# Mutating a nanobody against a streptococcal LysR regulator

A tryptophan near the end of the target chain marked one edge of a mostly helical site, where nonpolar side chains mixed with glutamines and charged residues. The target was a LysR family transcriptional regulator from Streptococcus, possibly a single domain of it, and the binder was a nanobody. All the complexes described here were modeled, and all outcomes were predicted from them rather than measured.

Target sequence: MLNLQHLEQLIVFSQEGTLSKAAEVLLISQPSLTRNMQMLEDELGVTLFERRKNKLSFTETGHQTVKLTQKFLKQKQKFLDDVQHFALKENYFWWC

Starting nanobody: QVQLVESGGGMVQPGGSLRLSCAASGFTIYYSTMSWVRRAPGKGPEWVSTIINLLAITDYADSVKGRFTISRDNAKNTLYLQMNSLKPEDTALYYCAKYAKDGRLLFDYWGQGTQVTVSS

Structure prediction before any mutation:
């Protein structure tokens, strides 16, 4: 089952460049982040990363998946903003 | 306790600029999804802009795209809205709002608002 937290962690990893830095920003251990990235590959059924001298790098599929994930997470937030917009219009009492 | 305090509003002529601030306490802005919402006289609330937690992904209502920029200063725990090319229809009380963390769709906290008035 696709895990949205794993998608968010993928984006942070792409932004920070290393698993070590991304784990620091995410406030989780590097082993946990590594496991979550492996789980994400299983959830998607693709290979996102390749190893080179103890360093994880993005495959071409990995780079494209980052772009698709950014687009997806932006659309998810837009959905939430739209729902909130309608809820605000229905319920003026929170303005008091 | 969570508090949000907006400031930086004022009166400005059409075409002018303002920068709104939202000082946050009781939580860390960096790990929160934050929005600006405005309420014009005689109208219901309108969503303006959102910045998504540590991802820093932003989005804007069509009516403000290209003119407004949401940003934050994590060291000061402060959210900003840079408003350029202001129009009379931007006149409103502007609130910053925090999304709940636990999957609730509602804003759980907001400030008192800061007034922006755009007129000749």
């Amino acid at each position: 089952m696709l895990n949205l937290q794993h998608l968010e962690q993928l984006i942070v990893f792409s932004q920070e460049g290393t698993l070590s830095k991304a784990a620091e920003v995410l406030l989780i251990s590097q082993p946990s982040l590594t496991r979550n990235m492996q789980m994400l590959e299983d959830e998607l059924g693709v290979t996102l990363f390749e190893r080179r001298k103890n360093k994880l790098s993005f495959t071409e599929t990995g780079h494209q998946t980052v772009k698709l994930t950014q687009k997806f997470l932006k659309q998810k937030q837009k959905f939430l903003d739209d729902v909130q917009h309608f809820a605000l219009k229905e319920n003026y009492f929170w303005w008091c | 306790q969570v508090q949000l305090v907006e400031s930086g509003g004022g009166m400005v002529q059409p075409g002018g600029s303002l920068r709104l601030s939202c000082a946050a306490s009781g939580f860390t802005i960096y790990y929160s999804t934050m929005s600006w919402v405005r309420r014009a006289p005689g109208k219901g609330p309108e969503w303006v802009s959102t910045i998504i937690n540590l991802l820093a992904i932003t989005d804007y209502a069509d009516s403000v795209k290209g003119r407004f920029t949401i940003s934050r200063d994590n060291a000061k725990n402060t959210l900003y809205l840079q408003m350029n090319s202001l129009k009379p229809e931007d006149t409103a009380l502007y609130y910053c709002a925090k999304y709940a963390k636990d999957g609730r769709l509602l804003f759980d906290y907001w400030g008192q608002g800061t007034q922006v008035t755009v007129s000749s």

Numbering runs sequentially along each chain, without an antibody scheme. At the start, the binder's framework lay against that tryptophan, target Trp95. CDR1 met target Val25 and Leu27, CDR2 reached from target Glu8 to Asp81, and CDR3 covered target Leu80 to Gln84. Each candidate was made from and compared with the reference, the best design up to that point.

## T33N

The predicted effect of T33N was negative. Binder Thr33, in CDR1, had only grazed target Gln77, yet with asparagine the nanobody could not be placed reliably. So light a contact did not explain the result.

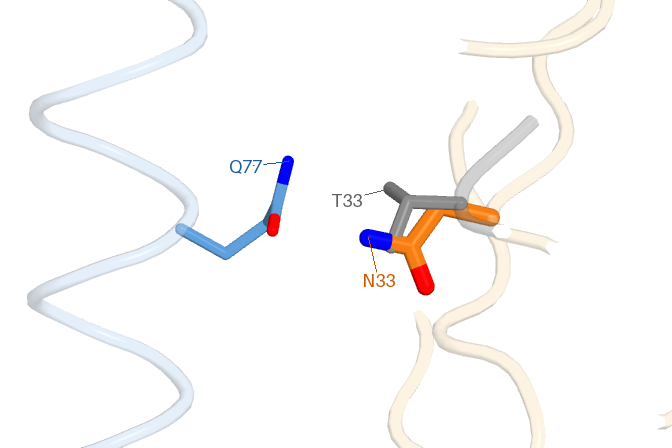
T33N beside target Gln77, with the old side chain in gray, the new one in orange and target residues in blue. Here and below, any dashes link polar atoms that lie close in one sampled model; the text follows the consensus of the predictions, so the two can differ.

## Y31M, T50Y and D59E

Together, Y31M, T50Y and D59E were computed to be strongly unfavorable. Binder Tyr31 had hydrogen-bonded to the backbone of target Val25, binder Thr50 had bonded to target Asp81, and binder Asp59 had rested on target Lys74. No dependable pose emerged. Methionine lacks tyrosine's hydroxyl, and a ring at binder position 50 may have crowded the helix, but these effects could not be separated.

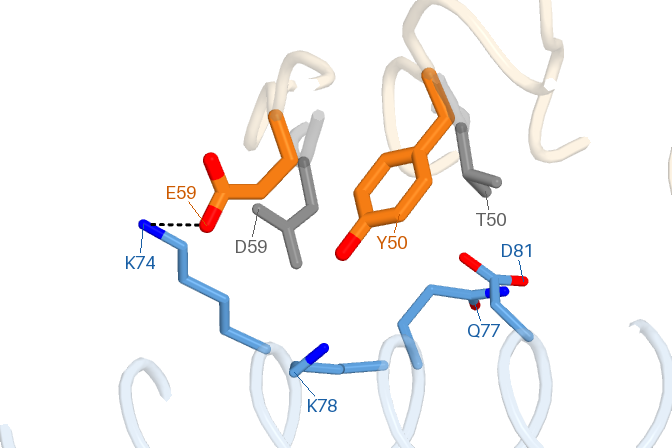
T50Y and D59E with target Lys74, Gln77, Lys78 and Asp81.

## Y31S, L55G and Y99H

Combining Y31S, L55G and Y99H had a large negative predicted effect. Binder Tyr31 had covered target Leu27, binder Leu55 had lain against target Glu8 and Ile11, and binder Tyr99 had hydrogen-bonded to target Asp81. Shrinking a side chain in every CDR plausibly removed too much contact surface, and the placement became uncertain.

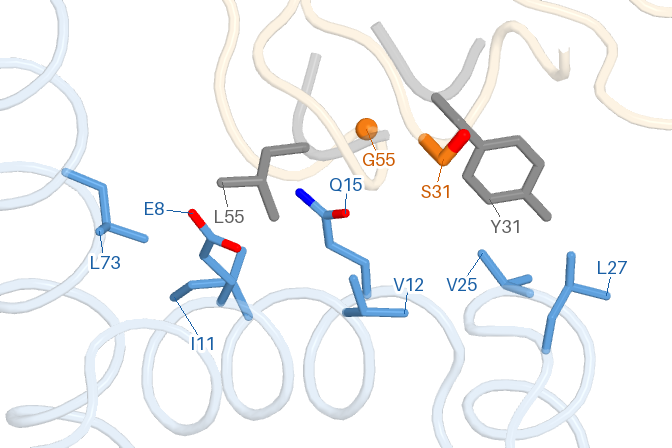
L55G and Y31S with target residues including Glu8, Ile11, Val25 and Leu27.

## L54V, I57E and F107G

The candidate carrying L54V, I57E and F107G was computed to be highly unfavorable. Binder Leu54 had touched target Val12 and Leu26, binder Ile57 had met target Lys74, and binder Phe107 had leaned on target Gln84. Each mutation reduced nonpolar bulk, which may be why the model found no trustworthy arrangement.

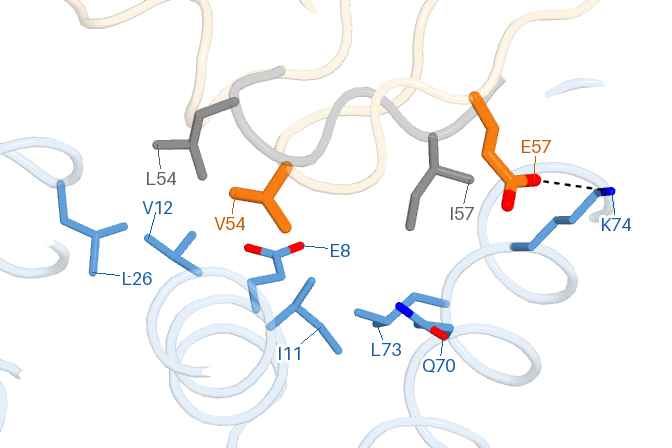
L54V and I57E with target residues including Val12, Leu26 and Lys74.

## Y99E

On its own, Y99E had a strongly negative predicted effect. In CDR3, binder Tyr99 had bonded to target Asp81 and packed against target Gln84, whereas the glutamate variant gave no reliable complex. Exchanging an aromatic hydrogen-bond donor for a carboxylate probably cost packing and brought two negative charges together.

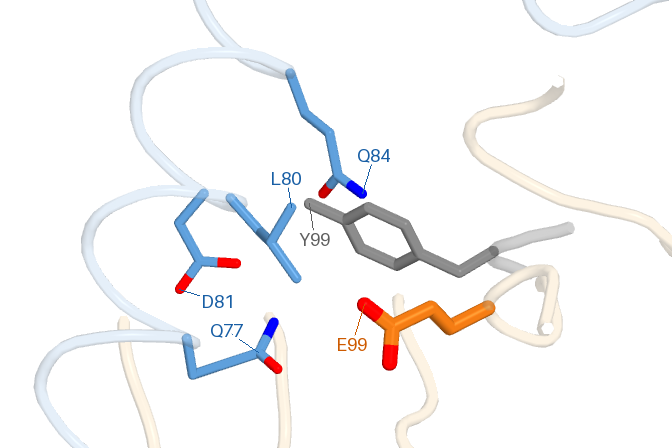
Y99E with target Gln77, Leu80, Asp81 and Gln84.

## Y30Q, N53R and L106T

The predicted effect of Y30Q, N53R and L106T was positive, and all three entered the reference. Binder Asn53 had scarcely reached target Glu8, but the longer, positively charged arginine formed a salt bridge with it. Binder Thr106 hydrogen-bonded to target Gln84, which leucine had only brushed. Meanwhile, binder Gln30 kept little of tyrosine's contact with target Val25, and binder Leu54 left target Val12 and Leu26 for Glu8. The polar gains may have outweighed the lost packing, though no single mutation could be credited.

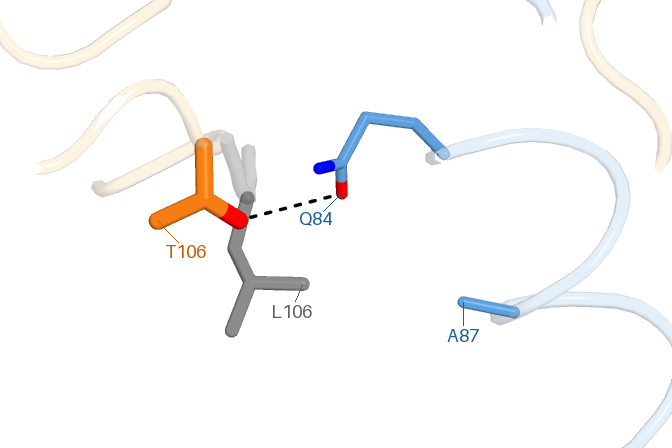
L106T with target Gln84 and Ala87.

## I52S

I52S was computed to be favorable and was carried forward. In CDR2, binder Ile52 had pressed against target Gln77, which serine hardly touched. Nearby, binder Ile57 gained packing on target Leu73 and Gln77, and in the framework, Arg39 gained a hydrogen bond to target Tyr92. Some contacts went, including hydrogen bonds to target Gln15 and His85. A smaller side chain may have let the loop settle more comfortably against the helix.

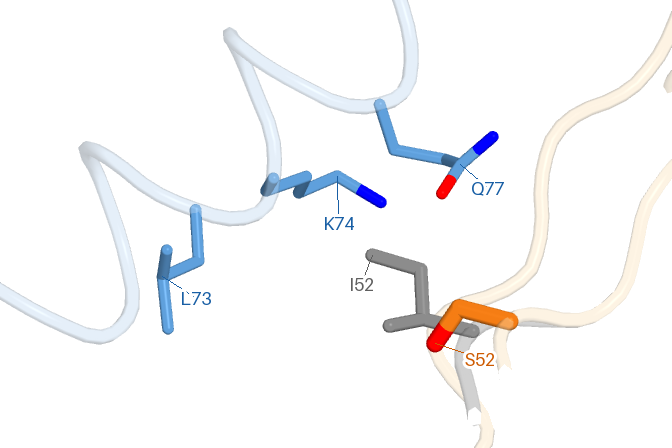
I52S with target Leu73, Lys74 and Gln77.

## Y31K, L55Y and F107L

For Y31K, L55Y and F107L, the predicted effect was sharply negative. Binder Lys31 still touched target Leu27 but lacked the bond to the Val25 backbone. Binder Leu107 met target Trp95, whereas phenylalanine had covered target Gln84 and Leu88. Binder Tyr55 added hydrogen bonds to target Glu8 and Gln15, so one position gained contacts even as the whole design declined.

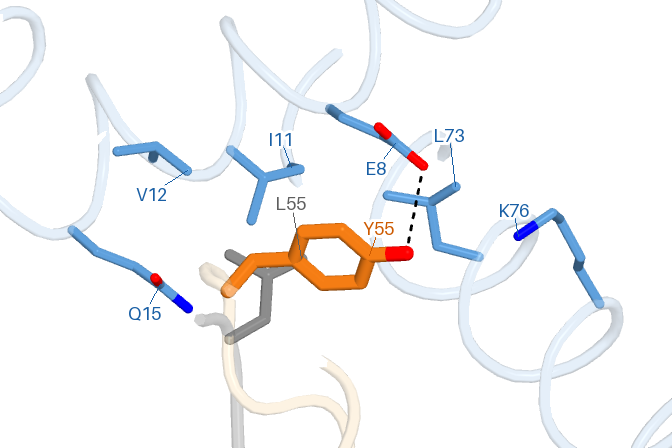
L55Y with target residues including Glu8, Ile11, Gln15 and Leu73.

## S52L, L54W and I57N

S52L, L54W and I57N were computed to be very unfavorable as a set. Binder Ser52 had skimmed target Gln77, binder Leu54 had rested on target Glu8, and binder Ile57 had spanned target Leu73, Lys74 and Gln77. The new pose was uncertain. Two larger side chains may have overfilled the space under CDR2, while asparagine offered less nonpolar surface than isoleucine.

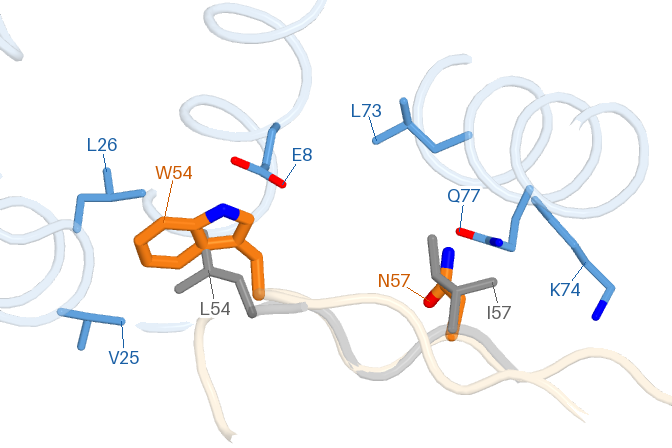
L54W and I57N laid onto the reference pose, with target residues including Glu8, Leu73, Lys74 and Gln77.

## Y31F, R53N and L55Y

A large negative effect was predicted for Y31F, R53N and L55Y. Binder Phe31 stayed on target Leu27 but, lacking a hydroxyl, made no bond to target Val25. Binder Asn53 gave up the salt bridge to target Glu8. This time binder Tyr55 merely grazed target Gln15, losing leucine's packing on target Glu8 and Ile11. Any of these losses could have contributed.

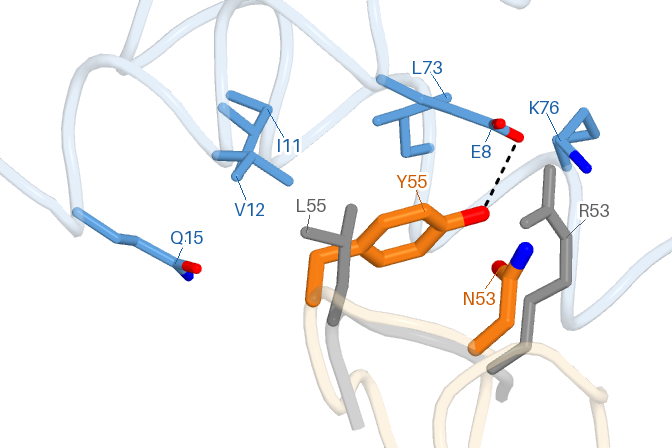
L55Y and R53N with target residues including Glu8, Ile11 and Gln15.

## T50R, L55Y and F107A

The combination of T50R, L55Y and F107A was computed to be strongly unfavorable. Binder Thr50 had bonded to target Asp81, binder Leu55 had covered target Glu8 and Ile11, and binder Phe107 had lain across target Gln84 and Leu88. No credible pose remained. Arginine could pair with an aspartate but may have been too long here, and alanine could hardly fill the space of a ring.

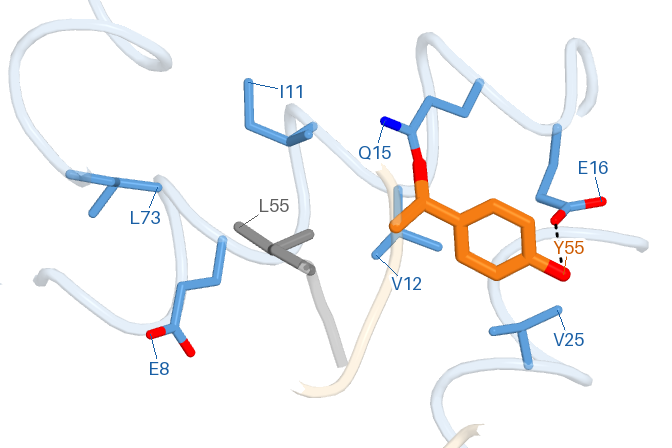
L55Y with target residues including Glu8, Ile11, Val12 and Gln15.

## Y99H, L105F and T106D

Mutating CDR3 with Y99H, L105F and T106D had a very negative predicted effect. Binder Tyr99, Leu105 and, faintly, Thr106 had all met target Gln84. The nanobody now adopted a different pose, in which its His99 and Asp106 had no lasting partners and its Phe105 lay on target Leu88 and Phe93. This suggested that the original loop helped orient the binder.

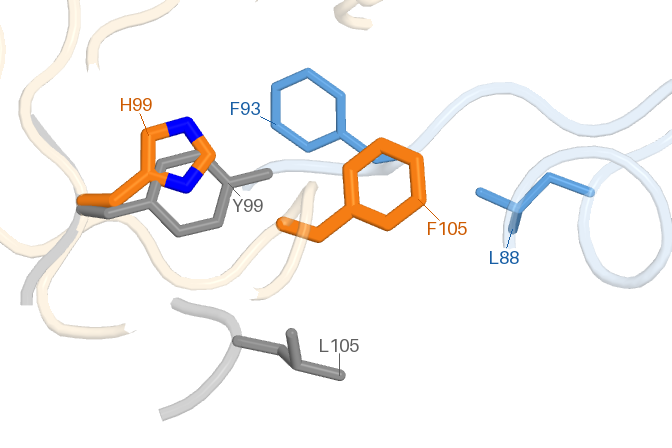
L105F and Y99H with target Leu88 and Phe93, the reference binder being laid onto the new pose.

## R53V

R53V alone was computed to be highly unfavorable. Binder Arg53 had formed a salt bridge with target Glu8, whereas valine made no persistent contact, and neighboring binder Leu54 also lost that glutamate. Beyond the missing charge pair, a branched, nonpolar side chain may have been a poor fit for this stretch of loop facing an acid.

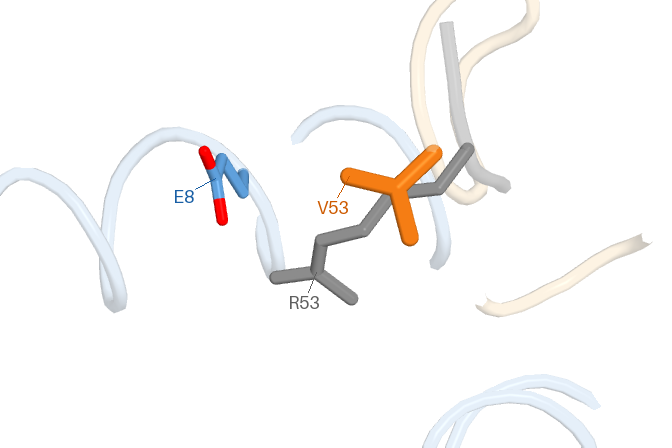
R53V beside target Glu8.

## Y31I

The effect predicted for Y31I was negative. Binder Ile31 preserved the packing on target Leu27 but lost the hydrogen bond to the backbone of target Val25. Although contacts also changed elsewhere, this single mutation suggested that nonpolar contact could not fully replace tyrosine's reach and hydroxyl.

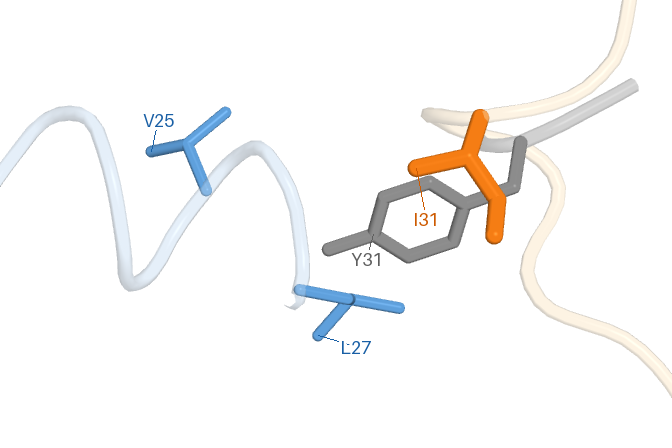
Y31I with target Val25 and Leu27.

## R53K, I57P and D59R

In CDR2, R53K, I57P and D59R were computed to be very unfavorable. Binder Asp59 had sat close to target Asp81 and Asp82, so arginine might have relieved repulsion, yet the complex could not be modeled with confidence. Proline may have distorted the backbone where binder Ile57 had met the helix, and lysine may not have reproduced binder Arg53's pairing with target Glu8.

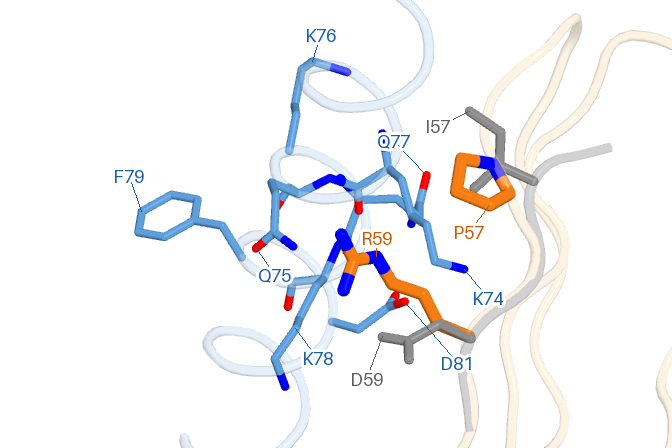
D59R and I57P laid onto the reference pose, with target residues including Lys74, Gln77, Lys78 and Asp81.

## Q30Y, R53S and T106L

Q30Y, R53S and T106L had a positive predicted effect, and this candidate became the reference. Binder Tyr30 regained its packing on target Val25. Binder Ser53 only brushed target Glu8, so the salt bridge was dispensable in this setting. Binder Leu106 lost threonine's by then faint contact with target Gln84, while binder Leu105 gained packing there. Better packing, with a small polar residue tolerated at binder position 53, may explain the gain, but the mutations were not tested separately.

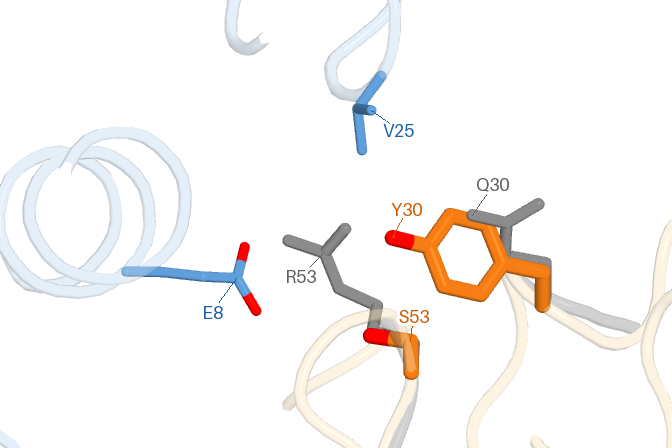
Q30Y and R53S with target Glu8 and Val25.

## Y30R, S53R and Y99N

Taken together, Y30R, S53R and Y99N were computed to be strongly unfavorable. Binder Arg30 kept contact with target Val25 and added a salt bridge to target Glu16, while binder Arg53 paired again with target Glu8. However, binder Asn99 lost tyrosine's hydrogen bond to target Gln84, the pose shifted, and the framework lost packing on target Leu88 and Tyr92. The new charge pairs apparently could not compensate.

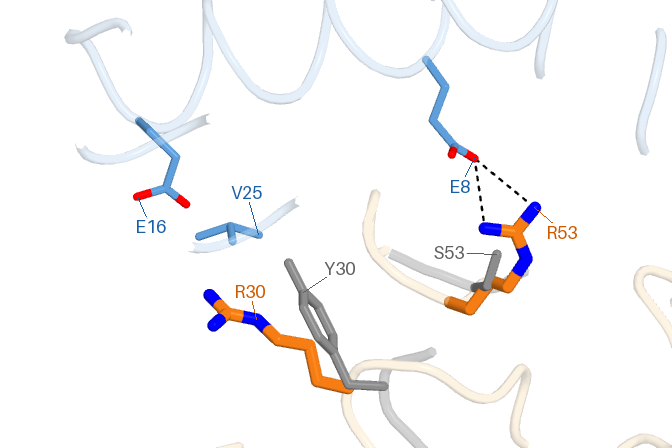
Y30R and S53R with target Glu8, Glu16 and Val25.

## The resulting design

The best design overall was the candidate made by Q30Y, R53S and T106L. Its predicted binding ranked far above that of the start, and its interface was modeled with confidence. Because binder positions 30 and 106 had reverted, its only net mutations were I52S and N53S.

Final sequence: QVQLVESGGGMVQPGGSLRLSCAASGFTIYYSTMSWVRRAPGKGPEWVSTISSLLAITDYADSVKGRFTISRDNAKNTLYLQMNSLKPEDTALYYCAKYAKDGRLLFDYWGQGTQVTVSS

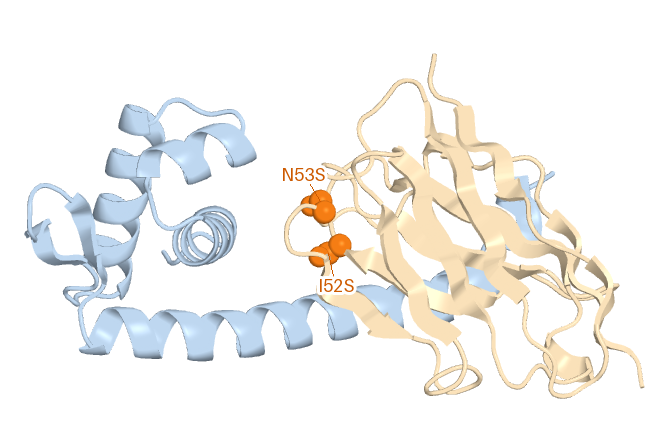
The whole final complex, with the target in pale blue, the binder in pale orange and the I52S and N53S side chains as orange spheres.

## What the predictions favored

The predictions favored tyrosine at binder position 31, reaching target Leu27 and the Val25 backbone, and at binder position 99, beside target Asp81 and Gln84. Single mutations supported both, as well as serine over isoleucine at binder position 52. At binder position 53, facing target Glu8, polar serine and arginine each appeared in improved candidates.

The remaining support came from grouped mutations or modeled contacts alone. Binder Tyr30 covered target Val25, and the compact binder Thr50 bonded to target Asp81. The binder's nonpolar Leu54, Leu55, Ile57, Leu105 and Phe107 lay along the helices, while its framework, including Val37 and Pro45, covered target Leu88, Tyr92 and Trp95.

On the binder, the predictions argued against acid at position 99, valine at 53, bulk at 52 and loss of the tyrosine at 31. They also disfavored combinations that gained salt bridges or hydrogen bonds while giving up Tyr31 or Tyr99.